# Mutating a minibinder against a bacterial ACT domain-containing protein

The target is a bacterial ACT domain-containing protein: MAYQVVVFAENRPGRLEKITGVLAEAGINIRAITIASSDRFGVVKLLVDRPTDAVARLKEAGLSASLQEVLALPMEDRPGGLHKVLQVFADKGINLRDAYGFVEESGRRAILVVEVDDLEGAERSLADDRLYSL

The starting binder is: MSESSREEFMRLLEELLTFFANAYKNNGGTFDESDLKIERKVFVEFLEYARENGISSSDIKERIEEIGKTNKDAYEAVKLVMSR

Folding the sequences together gives this model.
Amino acid sequence: MAYQVVVFAENRPGRLEKITGVLAEAGINIRAITIASSDRFGVVKLLVDRPTDAVARLKEAGLSASLQEVLALPMEDRPGGLHKVLQVFADKGINLRDAYGFVEESGRRAILVVEVDDLEGAERSLADDRLYSL
Amino acid sequence: MSESSREEFMRLLEELLTFFANAYKNNGGTFDESDLKIERKVFVEFLEYARENGISSSDIKERIEEIGKTNKDAYEAVKLVMSR
């Protein structure tokens, strides 16, 4: 289990620069970023090294920010790596609301970040699986 | 307003309510006053955007109630954001 930072903001020039600038000034590293947006509004999701501090700093800057619990699942950074993870999800009947991945060590390790409807239920299902019981 | 634009707004509303639910839960089932100021401003801006695109207040209220059937924290959180 991990936390991502979620910022709900109007989609305008400079908004993403402001968000990332706050984190840069605080010395907070961004490991991954994804944006789900419409024309005028979007959700910025960030995986950072200090999520609680990041939310506090973003709030101090007047931004709508909060923590969200997510699954951060290791996968191989090679052909079939993501597929193996998704096969487990399909076998367990776990529905993904959102997902993004990033490379942690090229050619060896990647991380899949997933949002699910029932986080605790998904964790229990995955704990019984050989892939994630290591 | 097109049907796809309406679907987009309703998805964003659900994302916003999920966001409120997480903030509410993380703060022990409430909001600090400074947080409420920020969230109320965002919600007002979102409602103005919805209105500009032909989404009525009653449509938004109905969607909030639908989401609240399966996400109790979201329903309680948005009530605080909408209250005075």

All structures and binding effects here are computed rather than measured, and could be mistaken.

## Trial 1: E14D/E52Y

Binder E14, on helix 1, only grazes target R97, while E52, on helix 2, forms a salt bridge with target R40. Predicted binding strength for E14D/E52Y seems about level with the starting design, which remains the running best. Neither new side chain holds a steady contact, which suggests that the bridge to R40 is dispensable.

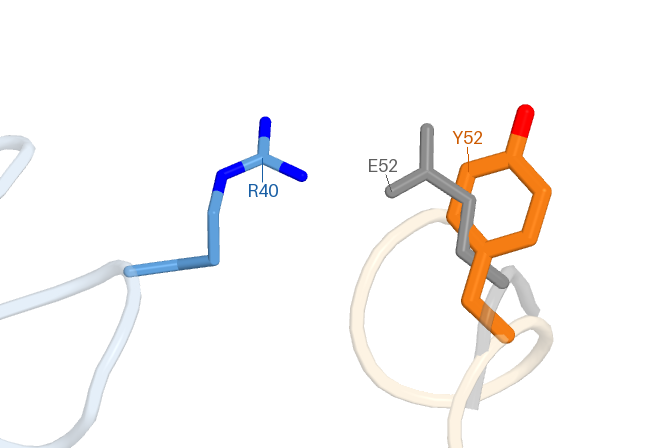
E52Y beside target R40, with the old side chain in gray, the new one in orange and the target in blue. In every panel, a dashed line is a polar contact in that particular model; only those that persist from model to model count as bonds in the text.

## Trial 2: A23R/E39K/E52L

The backbone of binder A23 hydrogen-bonds to target S66, E39 bonds to target S64, and E52 pairs with target R40. For binding, A23R/E39K/E52L is predicted to be severely detrimental. The variant cannot be placed reliably. Since E52 has already proved replaceable, I suspect the long, positive side chains at 23 and 39.

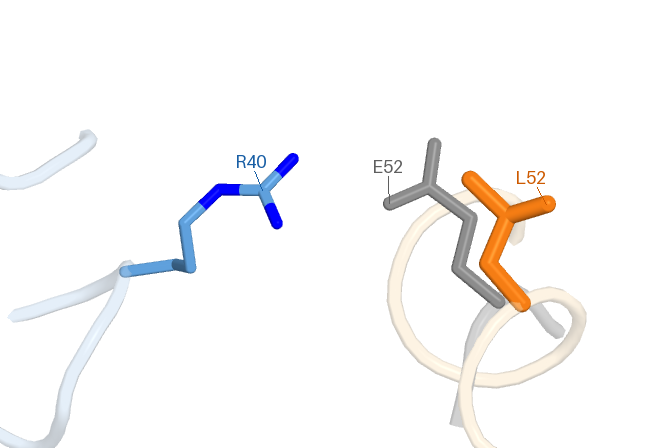
E52L near target R40, with the variant laid onto the earlier design's pose.

## Trial 3: A23P/E45D/Y49L

Besides binder A23, with its bond to target S66, this changes E45, close to the like-charged target E10, and Y49, which rests against target R40 and F41. A23P/E45D/Y49L is expected to bind far more loosely than the running best. There is no trustworthy geometry to inspect, but proline could distort helix 1, and leucine offers less surface than the aromatic ring.

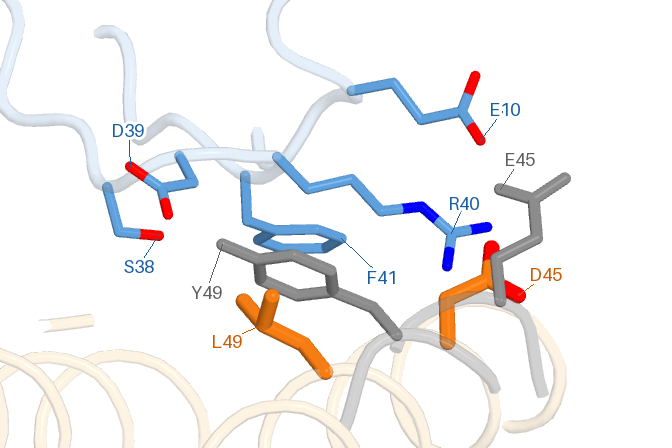
Y49L and E45D with target E10, D39, R40 and F41.

## Trial 4: N26E/K37E/I38N

Binder N26 hydrogen-bonds to the backbone of target L67, K37 has no steady partner, and I38 lies against target G62 and S64. With N26E/K37E/I38N, modelled binding drops. The placement is uncertain, so contacts cannot tell us which mutation is responsible, although glutamate cannot donate a hydrogen bond as asparagine can.

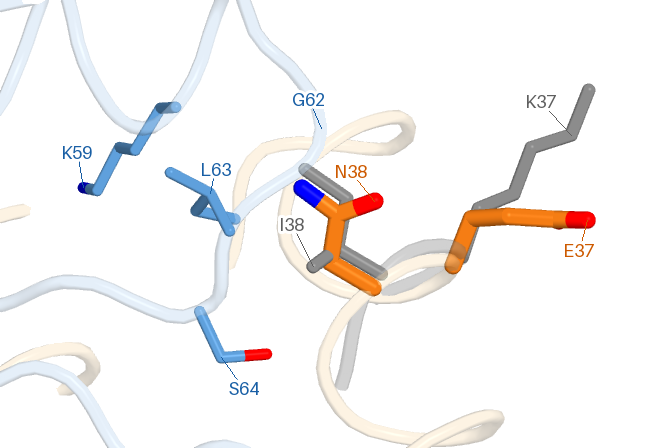
I38N and K37E with target K59, G62, L63 and S64.

## Trial 5: F19W/E39D

Binder F19 covers target V6, S64, A65 and S66, and binder E39 hydrogen-bonds to that same S64. The predicted effect of F19W/E39D on binding, judged against the running best, is a reduction. No dependable arrangement emerges. Tryptophan may be too bulky against these strands, or aspartate too short to reach the serine.

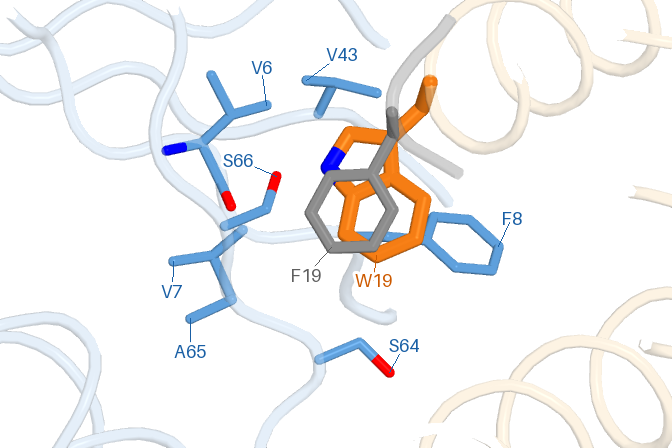
F19W with target V6, F8, S64, A65 and S66.

## Trial 6: Y49F/E52D

Binder Y49 leans on target R40 and F41, and binder E52 pairs with the arginine. Computed binding strength for Y49F/E52D seems about level with the running best, which stays unchanged. Phenylalanine keeps the packing and aspartate keeps the salt bridge, so in this background the tyrosine hydroxyl appears to add little.

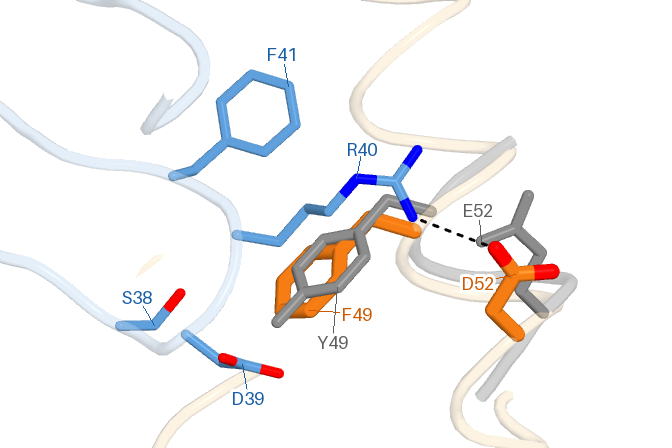
Y49F and E52D with target S38, D39, R40 and F41.

## Trial 7: L16Y/D35Y/E45Y

Binder L16 touches target F8, D35 forms a salt bridge with target K59, and E45 sits near target E10. L16Y/D35Y/E45Y is predicted to be strongly detrimental to binding. The complex is too uncertain to interpret, though crowding by the new rings and loss of the charge pair are both plausible.

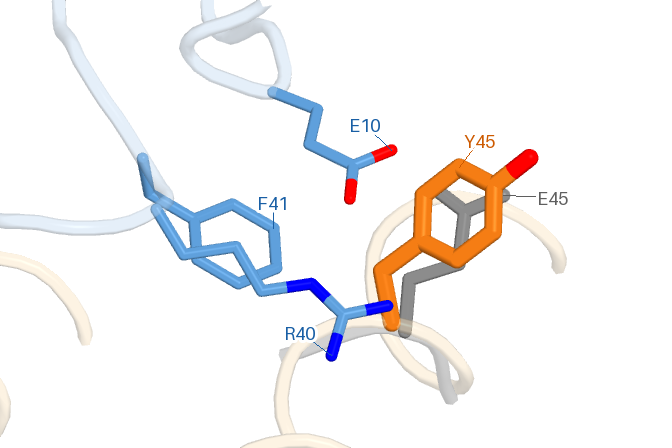
E45Y with target E10, R40 and F41.

## Trial 8: D35A/E39M

These mutations replace the helix 2 carboxylates that engage target K59 and S64, respectively. D35A/E39M is expected to bind more loosely than the running best. A35 loses contact and M39 only brushes S64. Binder F19 and N26 gain packing against target F8 and L67, apparently too little to replace the salt bridge and hydrogen bond.

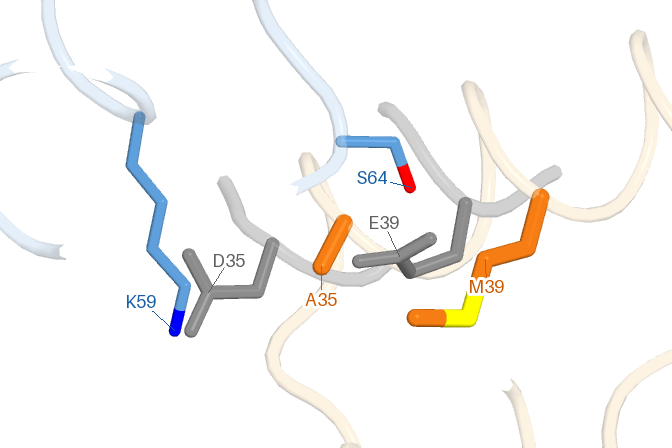
E39M and D35A with target K59 and S64.

## Trial 9: E14R/E15Y

Binder E14 skims target R97, while E15 lightly touches target F8, V43 and K45. With E14R/E15Y, computed binding falls. Y15 settles against V43, but R14 brings a positive charge close to R97, and binder N22 loses contact with target Q68. Removing acids near basic target residues probably costs more than the ring returns.

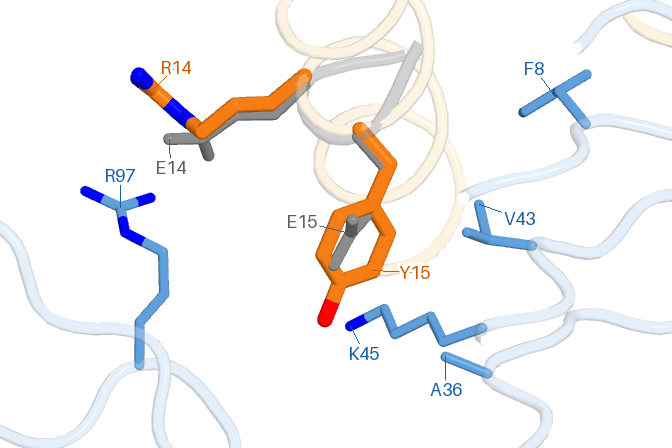
E15Y and E14R with target F8, V43, K45 and R97.

## Trial 10: E15V/D35R

Binder E15, at the edge of target F8, V43 and K45, now changes together with D35, the partner of target K59. The modelled effect of E15V/D35R is a reduction in binding. V15 scarcely reaches V43, R35 trades the salt bridge for a hydrogen bond to the backbone of target A65, and binder N22 again leaves target Q68. Either lost acid could matter.

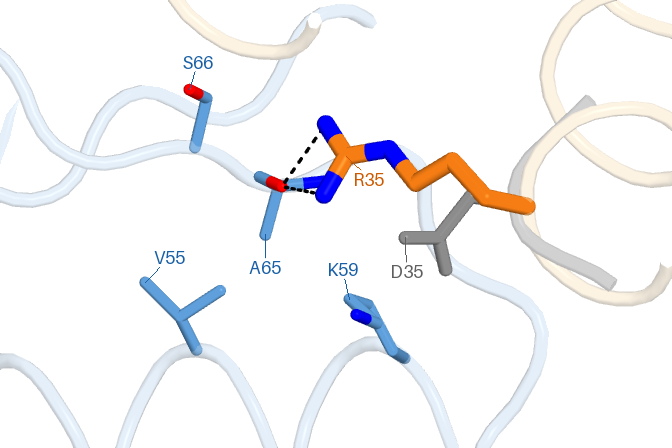
D35R with target V55, K59, A65 and S66.

## Trial 11: I38N/E45R

On helix 2, I38 lies against target G62 and S64, and E45 faces the like charge of target E10. Predicted binding strength for I38N/E45R seems higher, and it becomes the running best.

N38 hydrogen-bonds to the backbone of target K59 and L63, while its own backbone bonds to S64. R45 forms a salt bridge with E10 and touches target F41, despite the nearby positive charge of target R12. Binder F19 also gains target F8, and Y49 bonds to target D39. Turning repulsion into attraction and satisfying exposed backbone could both help. I38N was also part of the loss in trial 4, so the accompanying mutations evidently matter.

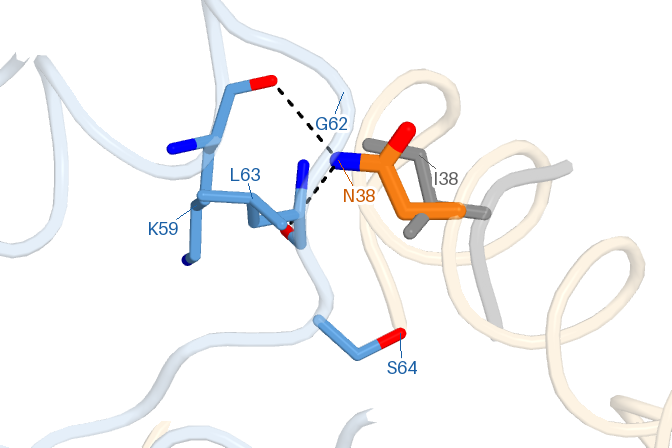
I38N with target K59, G62, L63 and S64.

## Trial 12: E8M/F19V/A23N

In the new running best, E8 and A23 only graze target S38 and S66, respectively, while F19 spreads over target V6, F8 and S64 through S66. E8M/F19V/A23N is predicted to be highly beneficial for binding, and all three mutations are carried forward.

M8 rests on S38, V19 keeps V6 and S66, and N23 hydrogen-bonds to target K59 and the backbone of target A65. Binder L12 gains target G42, and E15 now touches target V43 and pairs with target K45, although the bonds from binder N26 to S66 and from the N38 backbone to S64 disappear. The smaller valine may let helix 1 seat better, but no single mutation can take the credit.

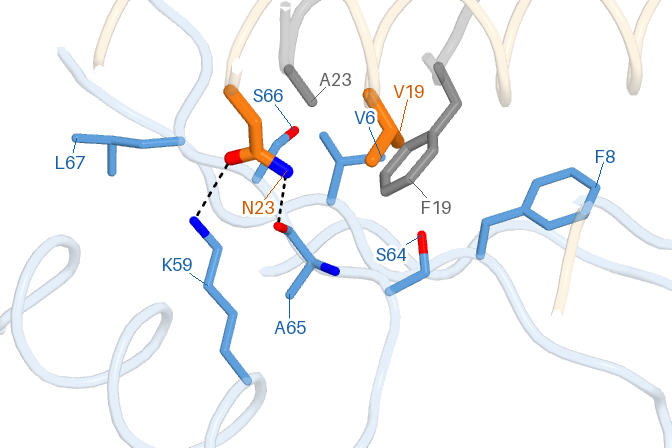
F19V and A23N with target V6, F8, K59, A65 and S66.

## Trial 13: E15K/Y49W

Binder E15 pairs with target K45 but also lies near the acidic target D98 and E115. Binder Y49 hydrogen-bonds to target D39 and covers D39 through F41. E15K/Y49W is expected to bind more loosely than the running best. K15 touches target F8 and V43, and W49 keeps the packing, but the salt bridge and hydrogen bond are gone. Those losses probably outweigh gains elsewhere, such as a bond from binder N22 to target S66.

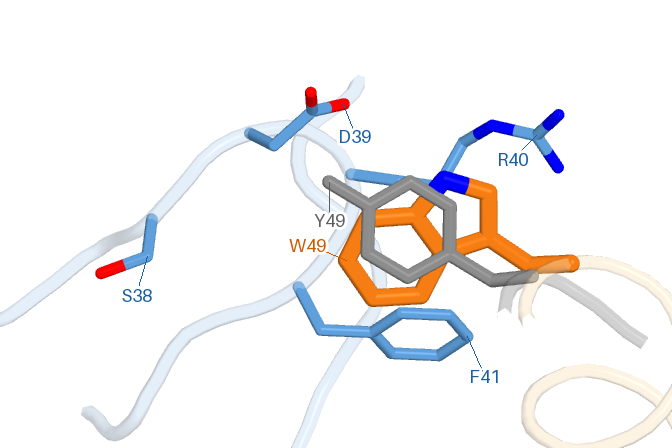
Y49W with target S38, D39, R40 and F41.

## Trial 14: L16Q/N26H

Binder L16 sits against target F8, and N26 bonds to the backbone of target L67. With L16Q/N26H, modelled binding drops. Q16 still touches F8 and adds a hydrogen bond to target S64, while H26 contacts L67 without bonding. Placing a polar amide against phenylalanine may be costly, as may losing the backbone bond.

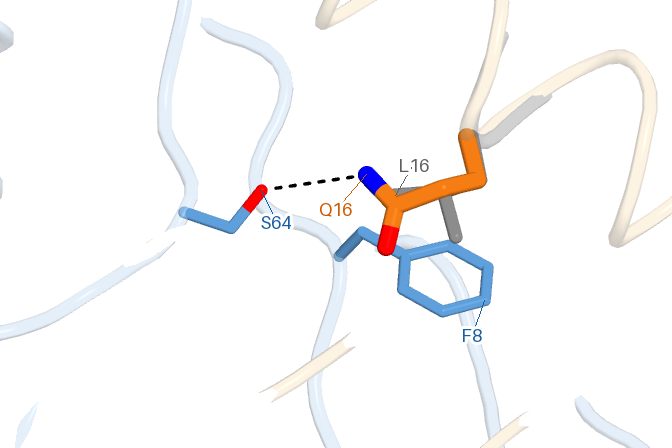
L16Q with target F8 and S64.

## Trial 15: L16W/V19F/N22S

Along helix 1, L16 meets target F8, V19 meets target V6 and S66, and N22 meets target Q68. The predicted effect of L16W/V19F/N22S, against the running best, is a large reduction in binding. W16 retains F8 and F19 extends to F8 and Q68, but S22 makes no steady contact. Binder L12 loses target F8 and G42, and E15 loses target V43, suggesting that the larger rings shift the helix from its seat.

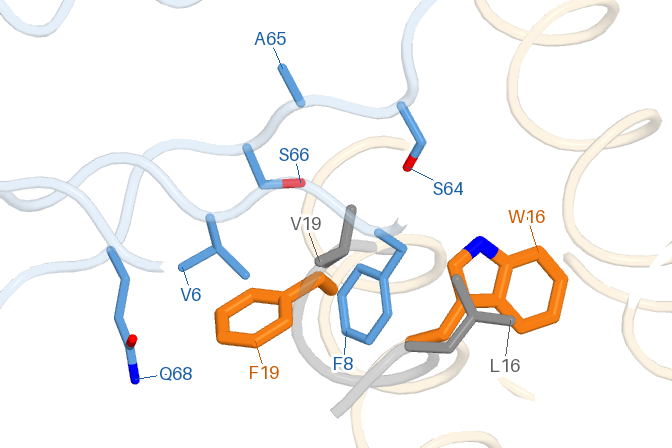
V19F and L16W with target V6, F8, S66 and Q68.

## Trial 16: E39Y/V42H/R45N

Along helix 2, E39 bonds to target S64, V42 touches target F8, and R45 pairs with target E10. Computed binding strength for E39Y/V42H/R45N seems far lower than for the running best. Y39 merely leans on S64, H42 leaves F8 to bond with that serine, and N45 loses the salt bridge. Binder N38 also loses its bond to target K59. The damage probably reflects several anchors failing together.

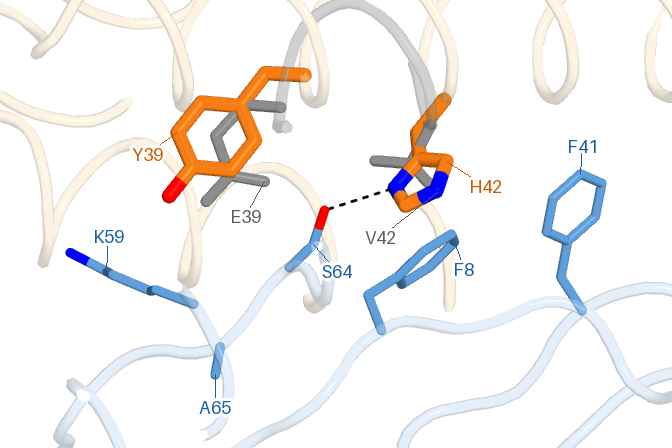
V42H and E39Y with target F8, F41, K59 and S64.

## Trial 17: N26S/Y49R

Binder N26 bonds to the backbone of target L67, while Y49 bonds to target D39 and lies over target R40 and F41. N26S/Y49R is predicted to be detrimental to binding. S26 loses contact, presumably being too short. R49 finds a salt bridge with target E10, but gives up D39 and puts positive charge beside R40, which may cancel the gain.

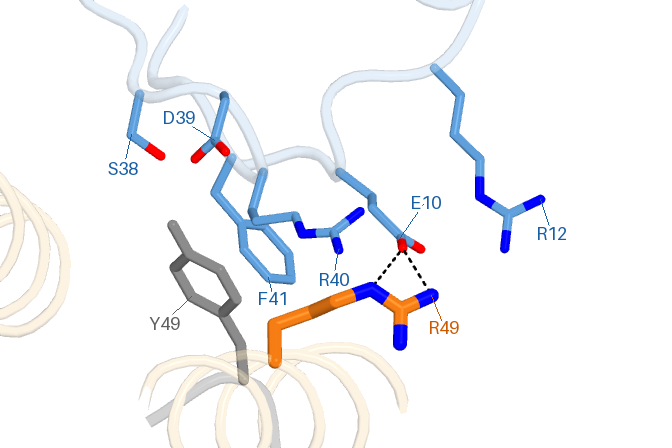
Y49R with target E10, R12, D39, R40 and F41.

## What the target favors

The best design comes from trial 12, carries E8M/F19V/A23N/I38N/E45R, and is predicted to bind far better than the start, with a confidently modelled interface.

Its sequence is: MSESSREMFMRLLEELLTVFANNYKNNGGTFDESDLKNERKVFVRFLEYARENGISSSDIKERIEEIGKTNKDAYEAVKLVMSR

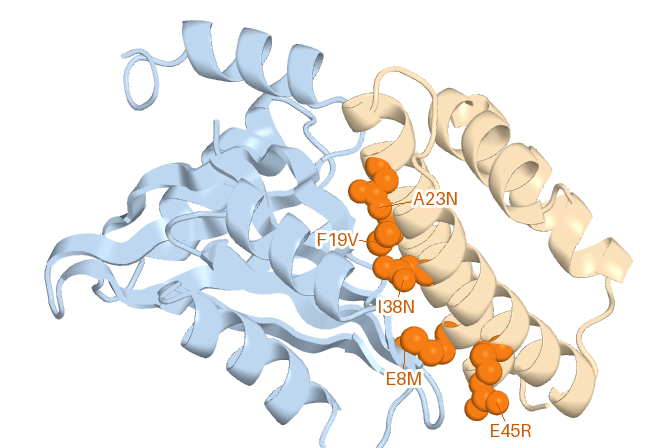
The final complex, with the target in pale blue, the binder in pale orange and side chains that differ from the start as orange spheres.

The predictions favor a hydrophobic core in which binder L12, L16, V42 and F46 surround target F8, with M8 against target S38 and a compact V19 over target V6 and S66. An aromatic ring at binder position 49 suits target R40 and F41, and tyrosine can also bond to target D39.

Around that core, they favor asparagines at binder positions 23, 26 and 38, bonding to the target backbone between K59 and L67, and glutamate at 39 for target S64. Charges are best matched, with binder E15, D35 and R45 facing target K45, K59 and E10, respectively. Binder positions 14 and 52 tolerate some change.

Because the mutations came in groups, each preference is an inference. Taken together, the predictions argue against large rings at binder positions 16 and 19, polar replacements against target F8, proline within helix 1, and giving up those matched charges or backbone hydrogen bonds for extra bulk.